Mutating a minibinder against a pyruvate carboxyltransferase

The target is a pyruvate carboxyltransferase from Pseudomonadota, or possibly one domain of it: MTQETSDRPRVIVREVGPRDGLQNARAVMATADKLAWIAALVAAGLREMEVASFVPPALMPQMADAAEVTARVRATHPDLHAVVLAPNMKGVEAAIAAGATTIILPVSASEAHSQANLRRSRAEQVAAVADIVTRLHDGGPGRPRIEAGISTAFGCSRQGVVPERDVIDTAVALARAGADAVALADTLGYATPRQVRRLVRAVRAELGAVPLGNLHLHDTLGTGLANVLAGLEEGVRGFDAAHGGLGGCPFAPGSVGNVTTEDLVYLLESEGFDTGIDLDRLIRARELLSAGLPGEALHGRVAAAGIPPTWHMAG

The starting binder is a 67-residue helical protein: DEERERLLGILIEKFYEKFGDDATEEELQAAIDAFDQMYKAGWFGDNPADNESLLFQLVNMVYSRFR

The two are predicted to dock like this:
């Protein structure tokens, strides 16, 4: 946190706990608890955060306060890059009305995932999302920033292998429609480092001027941090993670989902990158998460073991 | 009204596709209540494929809640 750390290469850590993590929790965190938790994360140095998902409350009670959370975060933390997820045009309209300026449009690269969750072919889903991207892109100055989030990019529990060509075709279609960035997600946590290196390289080669965004990695098989290193090797400089590793499977208590933000920050800083995040404050903020979701199991090796005495990074 | 009844018909079709012969009235009513909430809030637009996908998601959510 000194001037000396500002000379290190930057890596963006995007906190996804308030959206992805909470979306998969069994309980509904109260709005006031969400806002207190978000404020503590900002105080710890988080500068990018997924704060809400604009979906019907009947389908996702955990996100019923999306408009209020978004508006309050935008008003109280104007320097935070607040990101929201919206899966369709109605969600996008609600997000814009709440003051969102960056919207993630999710799209699955898996045919089986698309059929099972949406009753659509992959191609139909891609076309529908591309239409939304085009409409937003053509909205002129002041339009929201558009990120295309490609789920199941590294494999799918229903389909198994997702062909690399399907990931590339999806990414290219959304980039051509006008997405400002394309991001890859390891939705099921099946990715391995070799696959991450190969897929990042292959997709980036076809995106042209549109940047590859953050990697959104899960830790289902314990490979999340290894996959972060593979992404760093390929020049990825942004990663999604969830405070406390929030976002495990709701039907398998104690399971893990997202890469844990505390563990990610420890790794990235140890590798010589500047995250801008105060690890001590981040660990202390877990108290707010626990208070807002009593009974939810929190994960993370650094929080459990304590910050090692070697942490101060000899330089 | 006509649009609501059309979408409701699709909902009921998808509901019984998922729940089958052992569907309960409580399960059906939960699906209808969720549908009405979403309909009144304007979640169903002009694109029939989007609407059918959303109804499919609604039925899956109710199924997960009860089963």
């Amino acid at each position: 946190m000194t001037q000396e750390t500002s000379d290190r290469p930057r890596v963006i850590v995007r906190e996804v706990g308030p959206r992805d993590g909470l979306q998969n929790a069994r309980a509904v965190m109260a709005t006031a608890d969400k806002l207190a938790w978000i404020a503590a994360l900002v105080a710890a140095g988080l500068r990018e955060m997924e704060v809400a998902s604009f979906v019907p409350p009947a389908l996702m009670p955990q996100m019923a306060d999306a408009a209020e959370v978004t508006a309050r975060v935008r008003a109280t933390h104007p320097d935070l890059h607040a990101v929201v997820l919206a899966p369709n045009m109605k969600g996008v309209e609600a997000a814009i009305a709440a003051g969102a300026t960056t919207i993630i449009l999710p799209v699955s690269a898996s045919e089986a995932h698309s059929q099972a969750n949406l009753r659509r072919s992959r191609a139909e889903q891609v076309a529908a999302v591309a239409d939304i991207v085009t409409r937003l892109h053509d909205g002129g100055p002041g339009r929201p920033r558009i990120e295309a989030g490609i789920s199941t990019a590294f494999g799918c529990s229903r389909q198994g292998v997702v062909p690399e060509r399907d990931v590339i075709d999806t990414a290219v279609a959304l980039a051509r429609a006008g997405a400002d960035a394309v991001a890859l997600a390891d939705t099921l946590g099946y990715a391995t480092p070799r696959q991450v290196r190969r897929l990042v390289r292959a997709v980036r080669a076809e995106l042209g001027a549109v940047p590859l965004g953050n990697l959104h990695l899960h830790d289902t098989l314990g490979t999340g941090l290894a996959n972060v290193l593979a992404g760093l090797e390929e020049g990825v400089r942004g990663f999604d993670a969830a405070h406390g590793g929030l976002g495990g499977c709701p039907f398998a208590p104690g399971s893990v989902g997202n890469v844990t933000t505390e563990d990610l920050v420890y790794l990235l800083e140890s590798e010589g990158f500047d995250t801008g995040i105060d690890l001590d404050r981040l660990i202390r903020a877990r108290e707010l998460l626990s208070a807002g979701l009593p009974g939810e199991a929190l994960h993370g090796r650094v929080a459990a073991a304590g910050i090692p005495p070697t942490w101060h990074m000899a330089g | 009204d006509e649009e609501r009844e059309r979408l409701l018909g699709i909902l009921i079709e998808k509901f019984y596709e998922k729940f089958g012969d052992d569907a309960t009235e409580e399960e059906l009513q939960a699906a209808i209540d969720a549908f009405d909430q979403m309909y009144k809030a304007g979640w169903f637009g002009d694109n029939p494929a989007d609407n059918e996908s959303l109804l499919f998601q609604l039925v899956n959510m109710v199924y997960s809640r009860f089963r």

The site draws on several stretches of the target. One runs from Phe54 through a largely nonpolar loop of Val55, Pro56, Pro57, Ala58 and Leu59. Another includes Lys90 and Gly91, and a third runs from the helical residues Gln115 to Leu118 into a positively charged loop holding Arg119 and Arg120. All structures and binding outcomes here are computed, and none has been tested by experiment.

At the outset, the binder's Gln37 and Met38, on its second helix, and Leu58 and Met61, on its third, meet the nonpolar loop. Its loop residue Trp43 lies between that stretch and Lys90 and Gly91. Binder residues Ser53, Phe56 and Gln57 gather around target Leu118, while Lys14 and Glu17, on the first helix, face Arg119, and Asp50 pairs with Arg120. Each candidate is made from the working design, the best so far, and compared with it.

The first candidate carries G42S, which is predicted to leave binding essentially unchanged. Gly42, in a binder loop, only grazes target Lys90, and serine does the same. The small added side chain finds no new partner, and glycine stays.

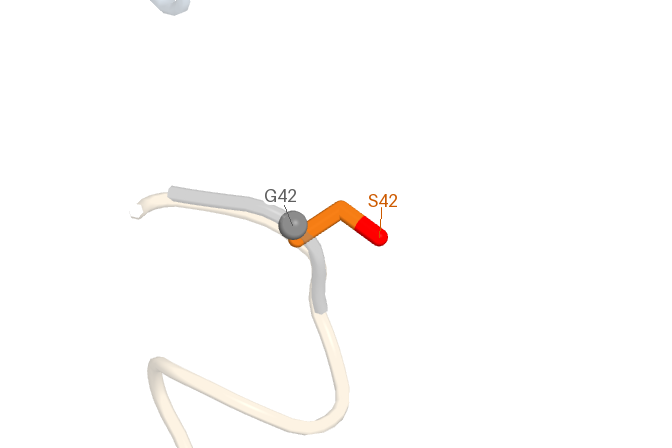
G42S in close-up, with the old side chain gray and the new one orange; target residues are blue in these views, though none is near enough to appear here. The close-ups each come from a single predicted structure, whose polar contacts are dashed; the discussion ignores those that don't recur across predictions.

Together, L58K and M61Q are predicted to impair binding severely. Both original side chains rest against target Leu59, and without them the binder has no reliable modelled placement. A charged lysine and a polar glutamine are probably poor cover for a leucine, though their separate effects are unknown. Neither is kept.

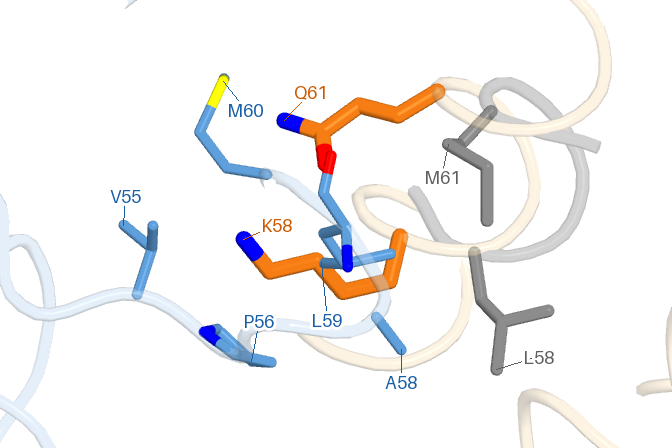
L58K and M61Q, laid onto the earlier design's pose, beside target Val55, Pro56, Ala58, Leu59 and Met60.

The next candidate pairs W43I with A49Y and is predicted to impair binding sharply, again leaving the pose uncertain. Binder Trp43 had spread over target Val55, Pro56, Lys90 and Gly91, whereas Ala49, on the third helix, had only brushed Arg120. Isoleucine lacks the reach of tryptophan, which makes it the likelier cause, but the bulky tyrosine could also contribute. Both are dropped.

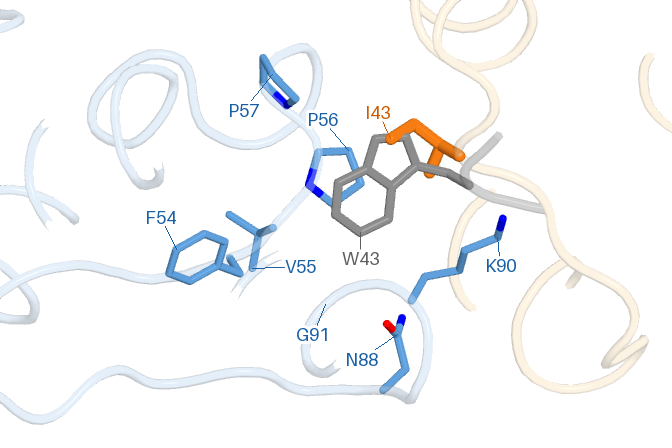
W43I among target Phe54 to Pro57, Asn88, Lys90 and Gly91.

Combining E17A and F56N is predicted to impair binding. Alanine gives up the salt bridge from binder Glu17 to target Arg119. Asparagine replaces a ring that lay along Ala116 to Arg119 with a hydrogen bond to the backbone of Asn117. Nearby, the binder's Ala49 and Glu52 gain contacts, but Asp50 loses its salt bridge, and Ser53 its hydrogen bond and Gln57 its contact with Leu118. The new interactions apparently fail to repay these losses, and the pair is set aside.

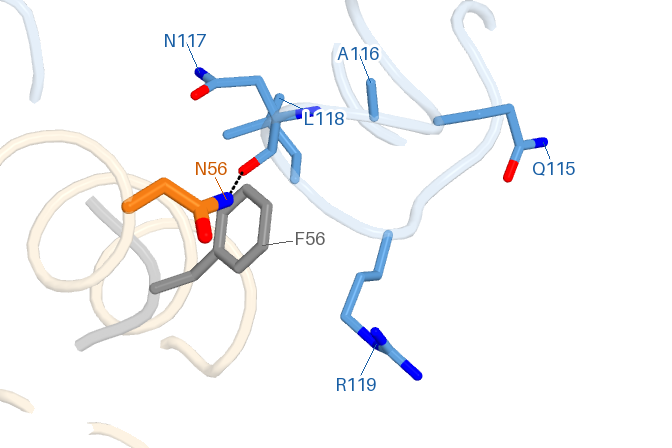
F56N beside target residues Gln115 to Arg119.

With F56H and L58F, the candidate is predicted to impair binding greatly, and no dependable pose emerges. Histidine puts a smaller, more polar ring against target Ala116 to Arg119, while phenylalanine brings a larger, flatter group to Leu59. Either could spoil the fit, and the starting sequence remains the working design.

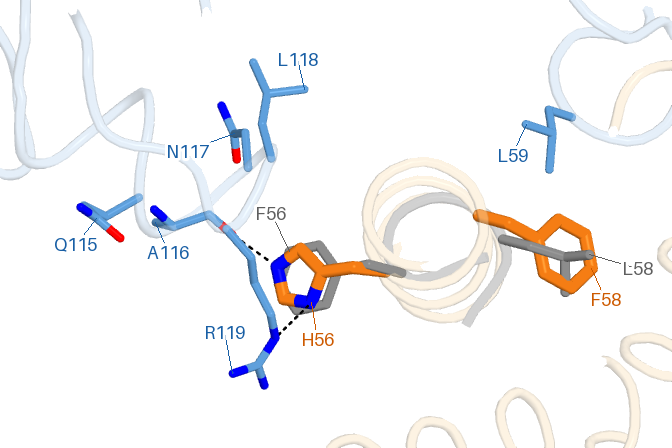
F56H and L58F with target Leu59 and Gln115 to Arg119.

The single mutation S53Y is predicted to impair binding heavily. Binder Ser53 forms a hydrogen bond to the backbone of target Leu118. Tyrosine leans on that leucine but loses the bond, and the binder's Phe56 parts from Ala116 as Gln57 parts from Leu118. A large ring here seems to unsettle its neighbors, so serine is retained.

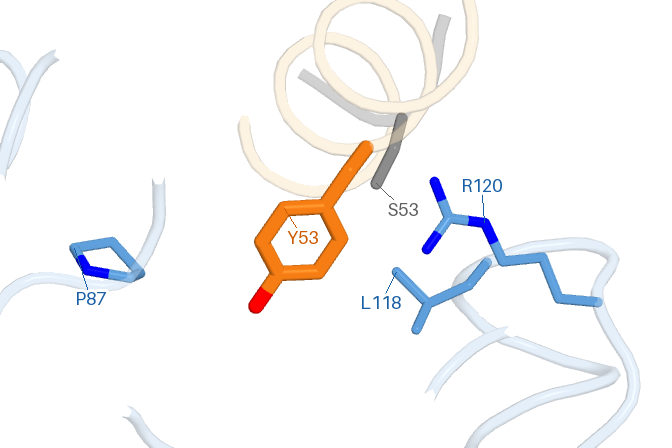
S53Y near target Pro87, Leu118 and Arg120.

Q37L and M61S, made together, are predicted to have little effect on binding. Binder Gln37 had touched target Ala58 and hydrogen bonded to its backbone, whereas leucine makes no consistent contact. Serine at 61 only skims Ala58 and Leu59. Neither original interaction appears essential, and the candidate is not adopted.

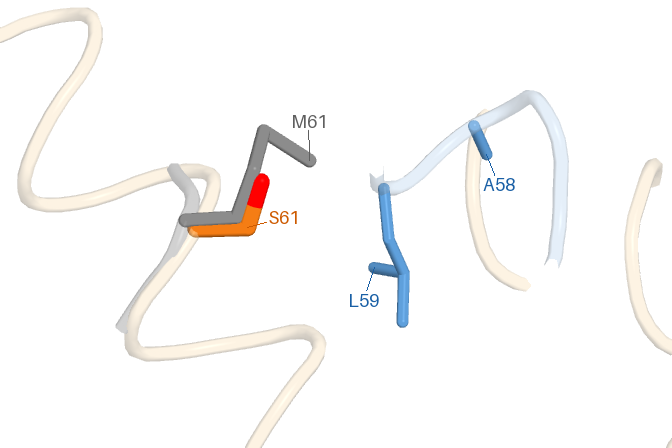
M61S next to target Ala58 and Leu59.

Q37Y is predicted to impair binding drastically. Tyrosine leaves target Ala58 and settles against Pro57. The missing hydrogen bond is an unlikely explanation, since the leucine candidate also lacked it. More plausibly, the rigid ring fits badly beside this loop, and it is discarded.

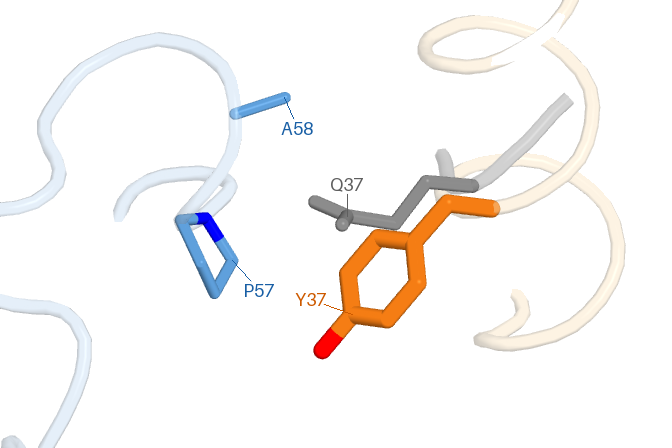
Q37Y alongside target Pro57 and Ala58.

The combination of Q37E and A49L is predicted to improve binding. Glutamate stays against target Ala58 without the backbone hydrogen bond, leucine merely brushes Arg120 as alanine did, and binder Gln57 loses its contact with Leu118. These contacts do not explain the gain, and neither mutation can be credited alone. Both enter the working design.

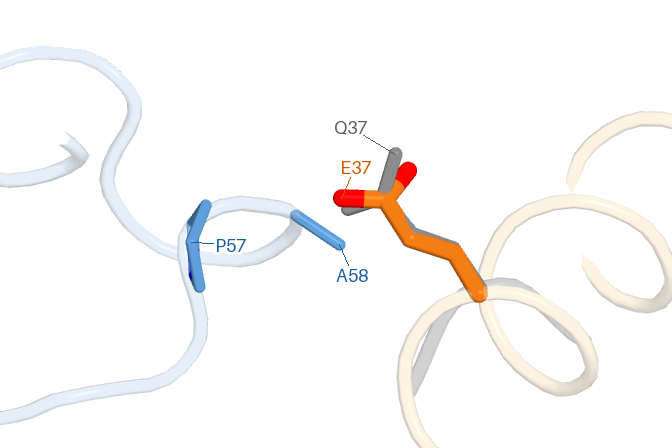
Q37E alongside target Pro57 and Ala58.

On this new background, W43F is predicted to impair binding profoundly. The binder's tryptophan now spans target Phe54 to Pro57 as well as Lys90 and Gly91, but with phenylalanine the complex cannot be placed with confidence. An aromatic ring alone is evidently insufficient, and the broader double ring may be needed to bridge the two stretches. Trp43 stays.

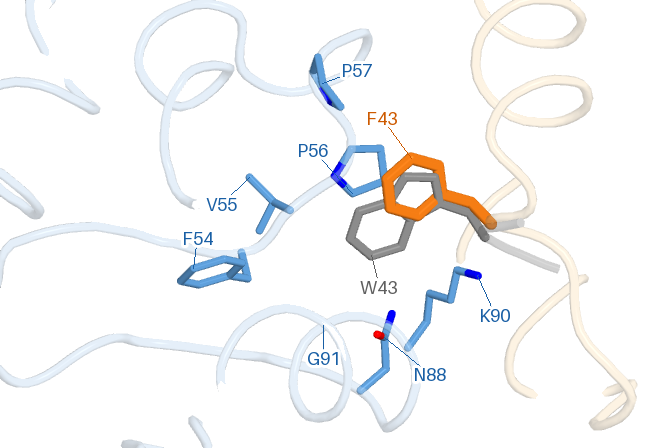
W43F among target Phe54 to Pro57, Asn88, Lys90 and Gly91.

S53W is predicted to impair binding. Tryptophan trades the serine's backbone hydrogen bond for contact with target Pro87 and Leu118, and binder Phe56 loses hold of Leu118. Binder Asp50 reaches Asn88, and Gln57 forms a hydrogen bond to the backbone of Asn117, which may be why the penalty is milder than with tyrosine. Both rings cost the same bond and disturb Phe56, suggesting that this position suits a small polar residue. The mutation is not kept.

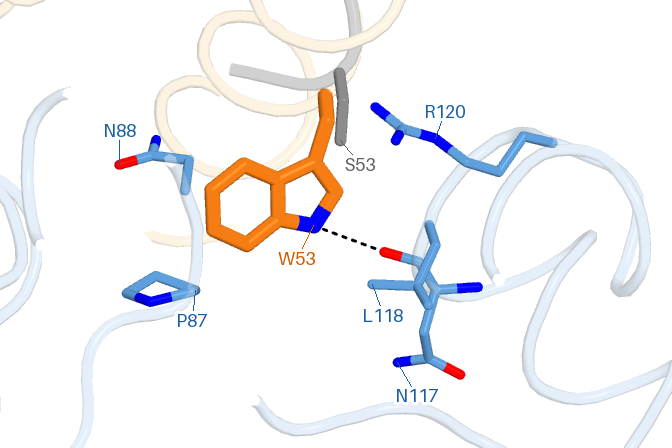
S53W with target Pro87, Asn88, Asn117, Leu118 and Arg120.

For L58M, the prediction is that it will impair binding severely. Methionine still meets target Leu59, and binder Gln57 joins it there, while Glu37 loses Ala58. Such modest shifts do not account for so large an effect. The compact, branched shape of leucine may matter beyond its hydrophobicity, which would also fit the paired candidates carrying lysine or phenylalanine here. Leu58 is retained.

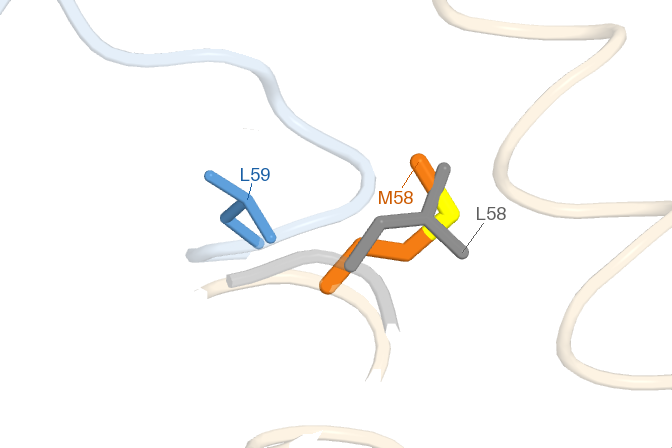
L58M against target Leu59.

K14L is predicted to improve binding. Binder Lys14 had held a positive charge close to the positive Arg119 of the target. Leucine instead nestles against the arginine, whose side chain offers nonpolar surface as well as charge, and binder Glu52 now lies against Arg119 and forms a salt bridge with it. Relief of repulsion, added packing and the new ion pair probably all help. Leu14 joins Glu37 and Leu49 in the working design.

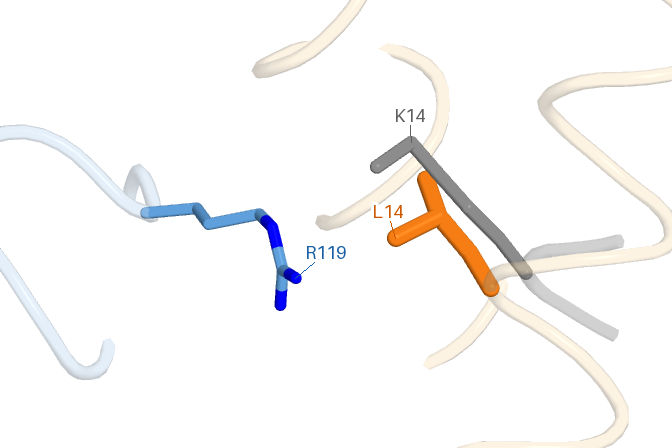
K14L beside target Arg119.

A candidate with L14I and A34M is predicted to leave binding about where it was. Isoleucine maintains the contact with target Arg119, and methionine, on the second helix, rests on Ala58, which alanine had scarcely reached. Meanwhile, binder Trp43 loses Gly91, Glu52 loses its packing against Arg119, and Leu58 loses Leu59. Gains and losses may cancel, and neither mutation is carried forward.

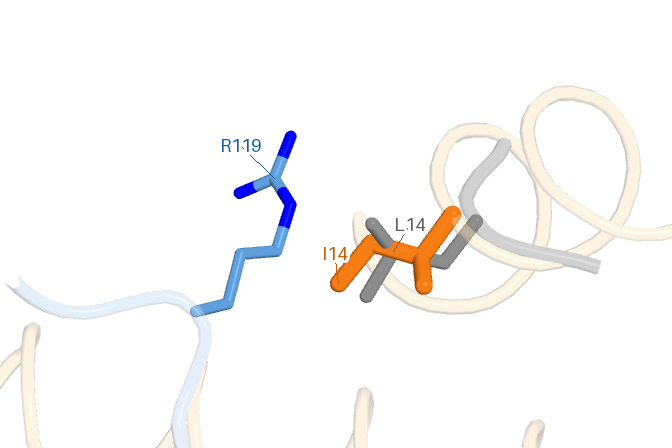
L14I beside target Arg119.

W43R is predicted to impair binding markedly, by a wide margin. Of the broad surface that tryptophan covered, arginine retains only target Pro56. The backbone of binder Gly42 gains a hydrogen bond to Lys90, but Met61 comes away from Leu59. Like isoleucine and phenylalanine, arginine probably cannot fill the space, and it also brings a positive charge toward Lys90. Tryptophan remains.

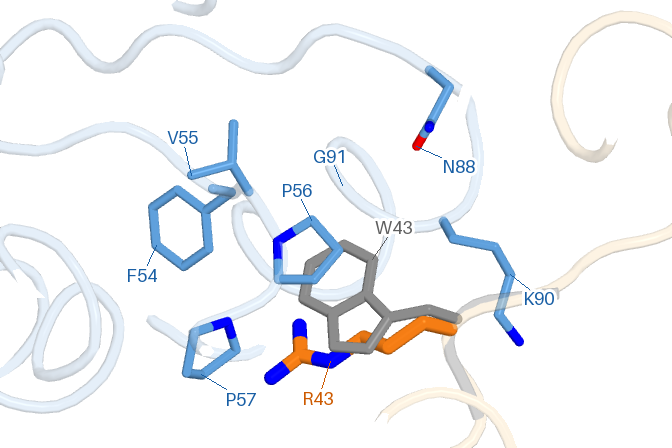
W43R among target Phe54 to Pro57, Asn88, Lys90 and Gly91.

N47H is predicted to make no appreciable difference to binding. Both side chains, in a binder loop, sit at the fringe of target Arg120. A hydrogen bond appears between binder Asn60 and the backbone of Ala116, with no evident benefit, and the working design stands.

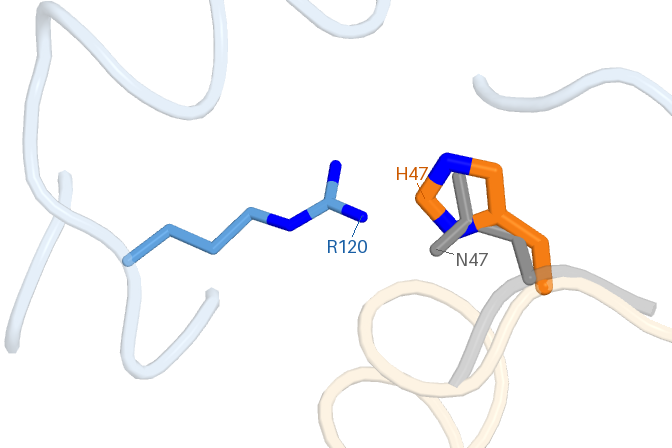
N47H near target Arg120.

The best design overall carries K14L, Q37E and A49L. It is predicted to bind far better than the starting binder, with a confidently modelled interface.

Its sequence is: DEERERLLGILIELFYEKFGDDATEEELQAAIDAFDEMYKAGWFGDNPLDNESLLFQLVNMVYSRFR

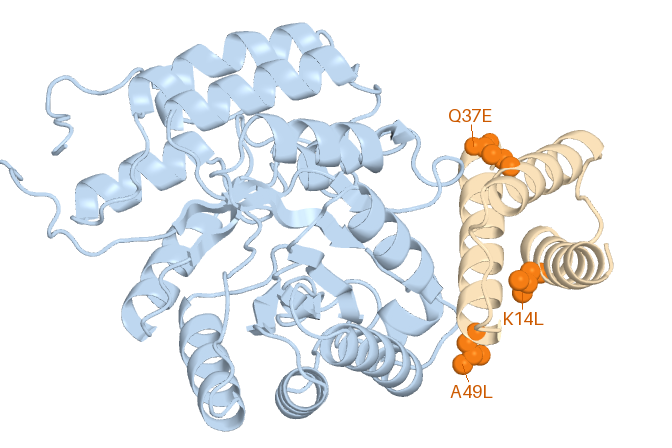
The whole final complex, with the target pale blue, the binder pale orange and the side chains that differ from the start as orange spheres.

The predictions favor a binder that covers this target's nonpolar surface with closely fitting side chains and offsets its arginines with acids. Binder position 43 calls for tryptophan, bridging target Phe54 to Pro57 with Lys90 and Gly91, and position 58 calls for leucine against Leu59. Met38, Leu54 and Met61 complete the cover of that loop, although serine at 61 is tolerated alongside Q37L. At target Leu118, the favored arrangement is a small hydrogen-bonding serine at 53 with phenylalanine at 56, though the latter was only replaced in paired mutations.

Around target Arg119 and Arg120, the predictions favor a branched nonpolar residue at binder position 14 and acidic residues at 17, 50 and 52. Glu37 and Leu49 are supported as a pair, while the changes tried at the peripheral positions 42 and 47 offer nothing. The choices to avoid are a positive charge at 14, large rings at 53, tyrosine at 37, and even conservative replacements for Trp43 or Leu58.